# A minibinder against the DNA-binding protein YbiB

The binder covers a largely helical surface of YbiB, a DNA-binding protein from Zoogloeaceae, where leucine and valine patches lie beside a short strand and several basic side chains. Every gain, loss and tie described here, like every structure, is computed rather than measured.

Target sequence: MKYGPIIKEIGRGAKGARDLDTAAAAALFGDILDGVVPELELGAILLAFRIKSEALPELLGFKQAMDARTVQVAVPEGPRCVVLPTYNGARRQANLMPLVALLLAREGVPVLIQGRHDFETRVSPFELLAALDLHPAADAVEASAQLAQRRIACIGVDKLLPGLDPLLALRLRMGVRASGHTMAKLIDPC

Starting binder, 65 residues: MSKAEFLLEILEFTLKAAKEGFNVSGVLAALLDDDDDDDDDSEKENKKIFEIMIYEYKKFKKKKQ

The binder's first two helices lie against the target's L84, L96, V100, L103 and L104. Its third helix runs past the target's R177 and K185 to L56, L59 and L60. Below, target residues are marked as such, and all others are the binder's.

## The polar edges and the first two helices

N23T/E45Q is likely a setback relative to the starting design. Loop position 23 stays against target R80. In the third helix, E45 forms salt bridges with target R177 and K185, whereas Q45 hydrogen-bonds only to the lysine. The lost charge is a plausible cause, though the edits are not separated.

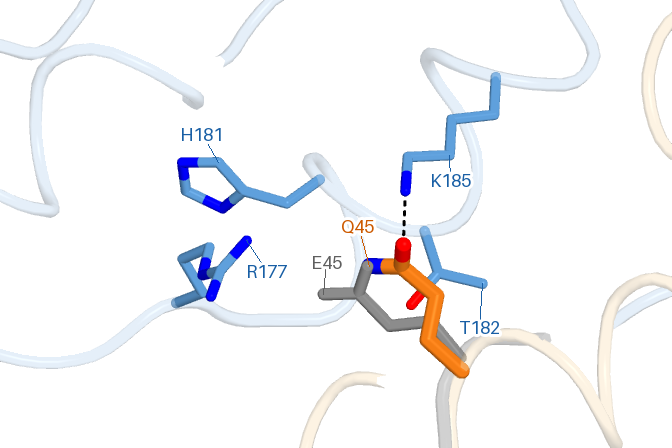
E45Q beside target R177, H181, T182 and K185, with the old side chain gray, the new one orange and target residues blue. Each close-up shows one of several predicted models, with close polar atoms joined by dashes; the description keeps to bonds found in a majority of the models.

The K19R/K48G variant is set against the best design so far, still the start, and its predicted binding is indistinguishable. R19, in the first helix, gains a salt bridge to target E107, while G48, in the third, gives up one to target E54. The effects may cancel, or both may be small.

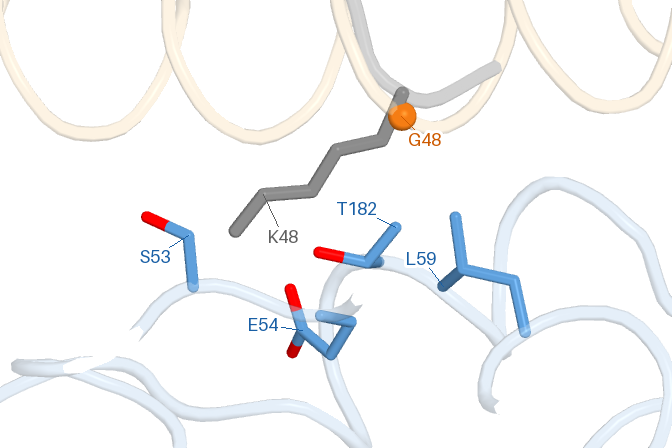
K48G with target S53, E54, L59 and T182.

Against the target, F6L/D35S is predicted to perform on par with the best design so far. Shortening F6 in the first helix removes its contact with target L96, apparently at little cost. Position 35, in the second helix, only grazes target N88 and R91 with either side chain.

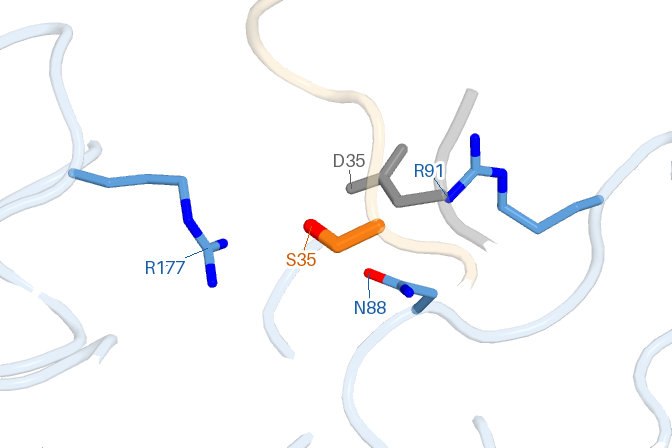
D35S with target N88, R91 and R177.

With F6L/L28K applied, predicted binding is reduced. L6 again loses target L96, and K28, in the second helix, still meets target L84. Since F6L was tolerated in the previous variant, suspicion falls on placing a charge in hydrophobic surroundings.

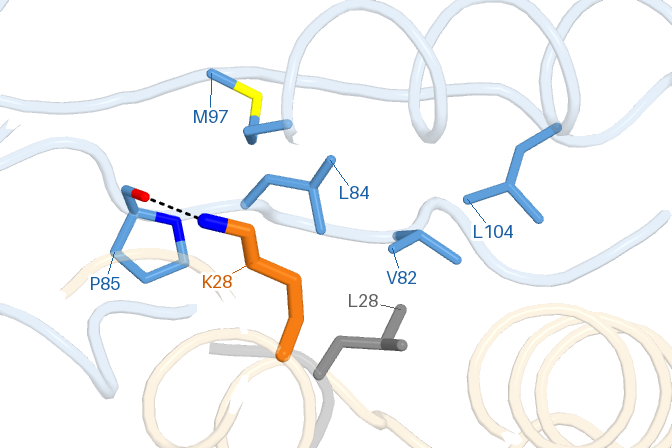
L28K with target V82, L84, P85, M97 and L104.

Put simply, L15V/D35F is expected to make the binder stick more tightly. V15, in the first helix, trades target L104 for V109 and stays against target E107. F35 only brushes target R91, while L28 gains contact with target V100. A subtle reseating may be responsible, but neither edit can claim the credit alone. Both are carried forward in the new best design so far.

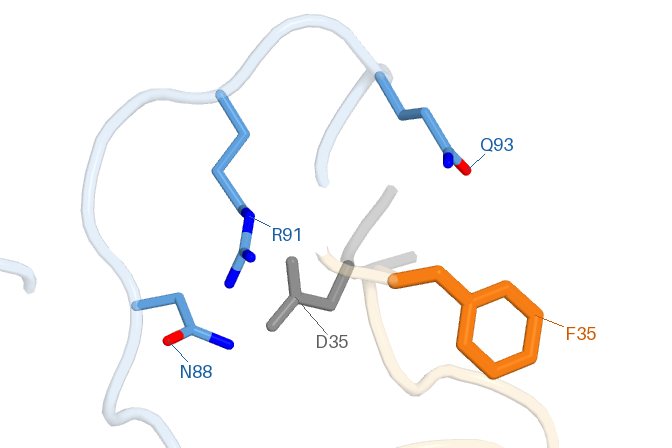
D35F with target N88, R91 and Q93.

A18I/D41E is likely a step backward. A18, in the first helix, makes a backbone hydrogen bond with target R80; I18 loses it and presses against target P79. E41, in the third helix, preserves the salt bridge to target R50. The bulkier isoleucine may push the two backbones apart.

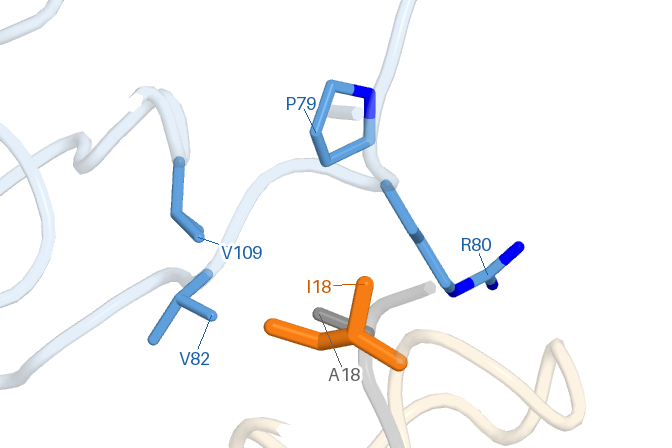
A18I with target P79, R80, V82 and V109.

## The basic patch and its flanks

Set against the best design so far, D33Y/E45Q has inferior predicted binding. Y33, in the second helix, rests against target Y87 and K185 but cannot keep the aspartate's salt bridge to that lysine. Q45 again forfeits its salt bridges. The target's basic patch appears to prefer charged partners.

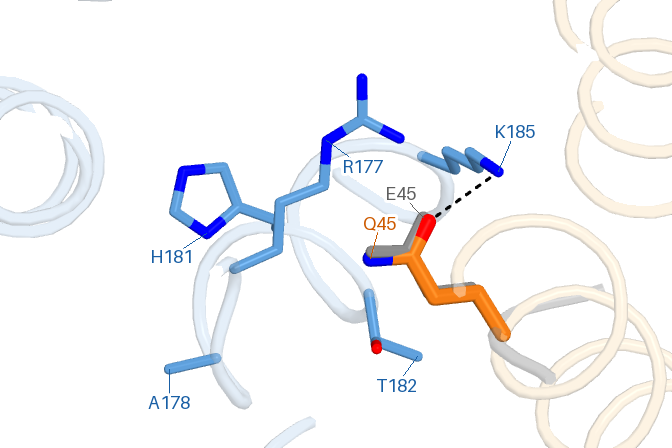
E45Q with target R177, A178, H181, T182 and K185.

Against the target, E45F/Y55F is predicted to perform far worse than the best design so far. F55, in the third helix, retains the tyrosine's contacts with target L56 and L60. F45 merely leans on target R177 without balancing its charge, making it the likelier culprit.

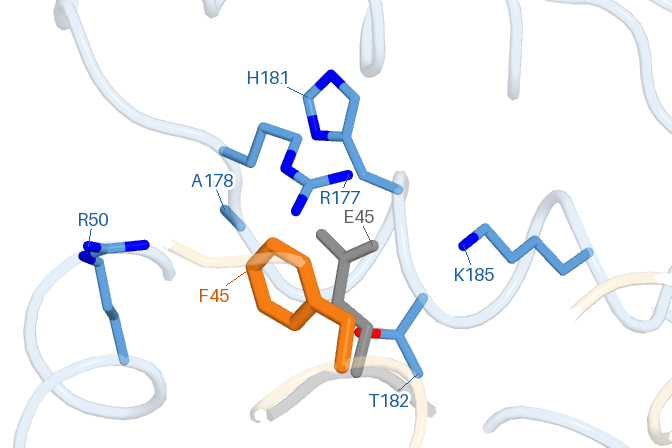
E45F with target R50, R177, A178, H181, T182 and K185.

With D37Q/E45M/I49L applied, predicted binding falls sharply. Loop residue Q37 hardly reaches target R91, and L49, in the third helix, keeps contact with target K185 and L186. M45 lies against target R177, H181 and T182 but forms no salt bridge, suggesting that filling the space is not enough.

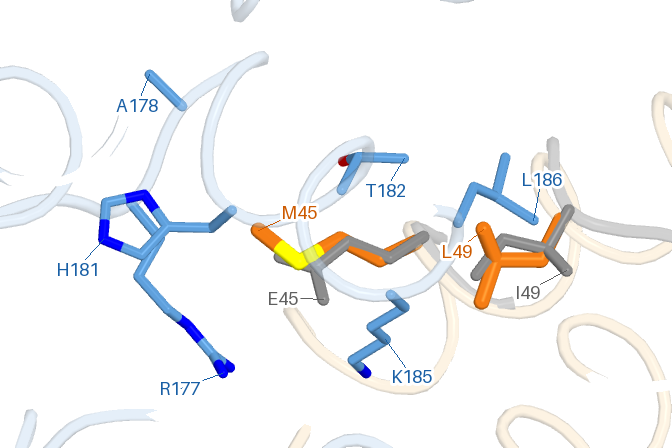
E45M and I49L with target R177, A178, H181, T182, K185 and L186.

F22D/N23W/S42E is expected to make the binder stick much less tightly. In the loop, position 22 remains marginal, and W23 loses the hydrogen bond that N23 makes to target R80 in the best design so far. In the third helix, E42 gains one to target N88, while N46 loses its bond to target K185. These shifts do not single out a cause.

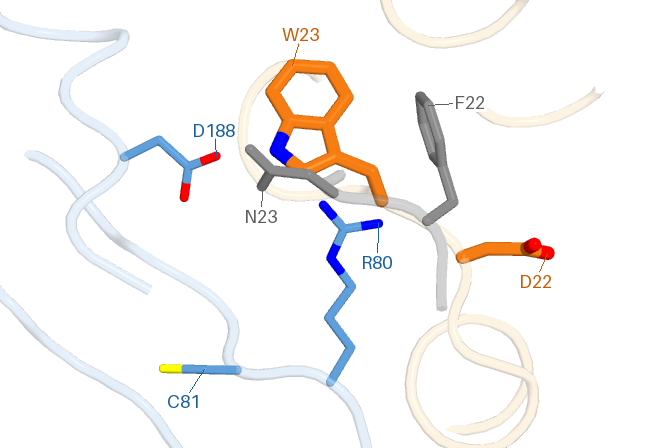
N23W and F22D with target R80, C81 and D188.

G21V/L28R/K48R is likely a severe setback. The complex cannot be modelled reliably, so the new contacts are unknown. Beforehand, loop residue G21 skims target R80, L28 sits against target L84 and V100, and K48 pairs with target E54. A charge at 28 is again suspect, though losing a flexible glycine could also matter.

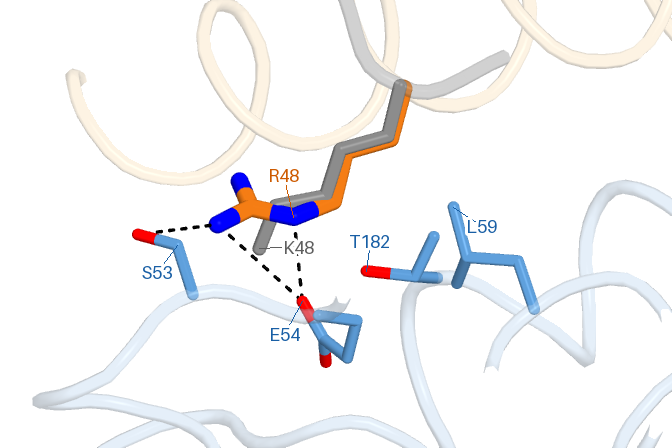
K48R with target S53, E54, L59 and T182.

Compared with the best design so far, F35L/E45K/I49A has far inferior predicted binding. L35 only grazes target Q93 and L96, and the small A49 keeps target L186 but loses K185. K45 replaces salt bridges with a positive charge near target R50, which probably adds repulsion.

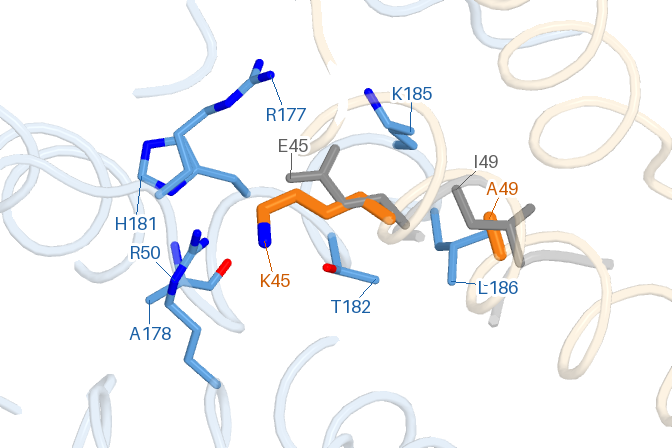
E45K and I49A with target R50, R177, A178, H181, T182, K185 and L186.

## The hydrophobic face and its rim

Against the target, L32I/D36E/I52V is predicted to perform better than the best design so far. In the second helix, I32 keeps contact with target V100. D36 by now only skims target R91 and R171, whereas the longer E36 reaches target N95 and L96 and hydrogen-bonds to the latter's backbone. In the third helix, V52 adds target L186 to L59. Any of these could contribute, and all are carried forward.

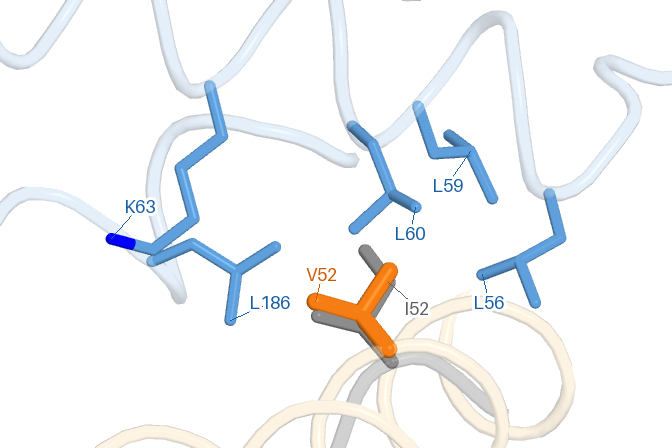
I52V with target L56, L59, L60, K63 and L186.

With L28V/A29I applied, binding is presumably maintained. In the second helix, the shorter V28 loses target V100, while the larger I29 adds target L84 to its contacts with P85 and K185. The neighbours may compensate for each other, and both remain hydrophobic.

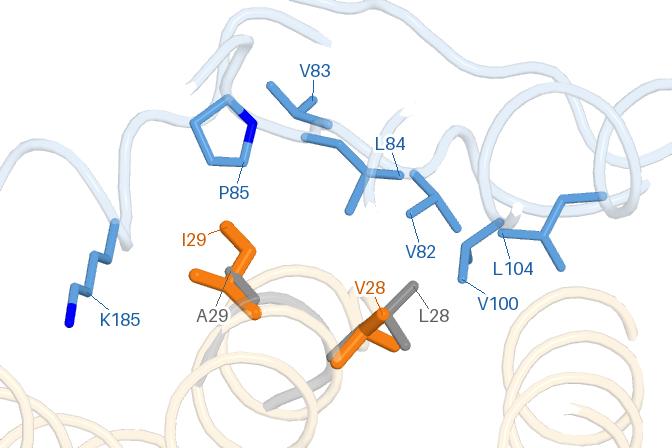
A29I and L28V with target V82, V83, L84, P85, V100, L104 and K185.

Put simply, L7A/D34A is expected to leave the binder sticking just as before. L7, in the first helix, now only brushes target L99 and V100, and D34, in the second, has no lasting contact. Alanine probably removes little at either site.

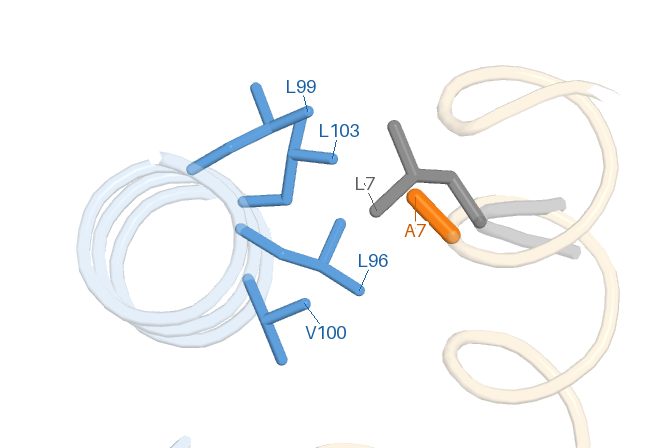
L7A with target L96, L99, V100 and L103.

K19R/K44R is likely a wash. R19 stays against target P79 and adds a hydrogen bond to the backbone of target E107. R44, in the third helix, approaches the like-charged target R50 where K44 made no lasting contact, possibly offsetting any benefit.

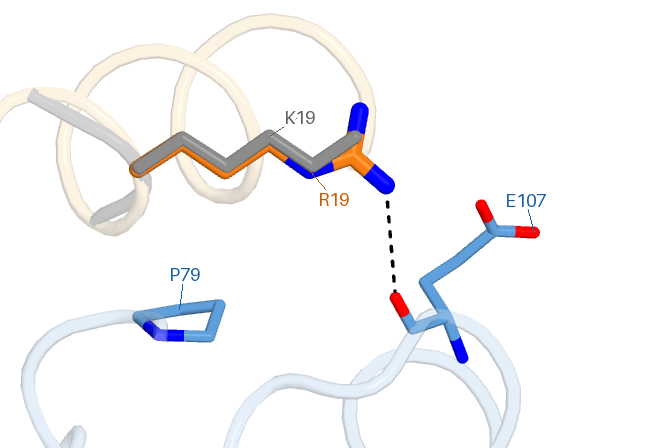
K19R with target P79 and E107.

## What the target wants from a binder

The best design overall carries L15V/L32I/D35F/D36E/I52V. It is predicted to bind better than the start, with a confidently modelled interface.

Final sequence: MSKAEFLLEILEFTVKAAKEGFNVSGVLAALIDDFEDDDDDSEKENKKIFEVMIYEYKKFKKKKQ

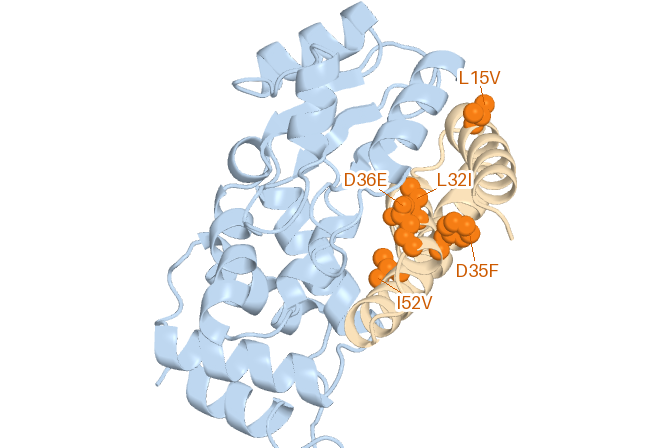
The final complex, with the target pale blue, the binder pale orange and side chains that differ from the start as orange spheres.

The predictions most consistently favor glutamate at binder position 45, facing target R177 and K185. Every variant replacing it fares worse, although each also carries other edits. Acidic D33 and D41 complete the pairing with target K185 and R50.

They also favor hydrophobic side chains at 28 and 32 against target L84 and V100, and at 49 and 52 against target L186 and L59. A small residue at 18 seems to preserve the backbone bond to target R80. V15, F35 and E36 belong to the favored combinations, the last two meeting target L96 in the final model, while 7, 19 and 34 appear tolerant of the edits tried.

The changes to avoid, by these predictions, are a neutral or positive residue at 45, a positive charge at 28 and, more tentatively, added bulk at 18 or in the loop that follows it.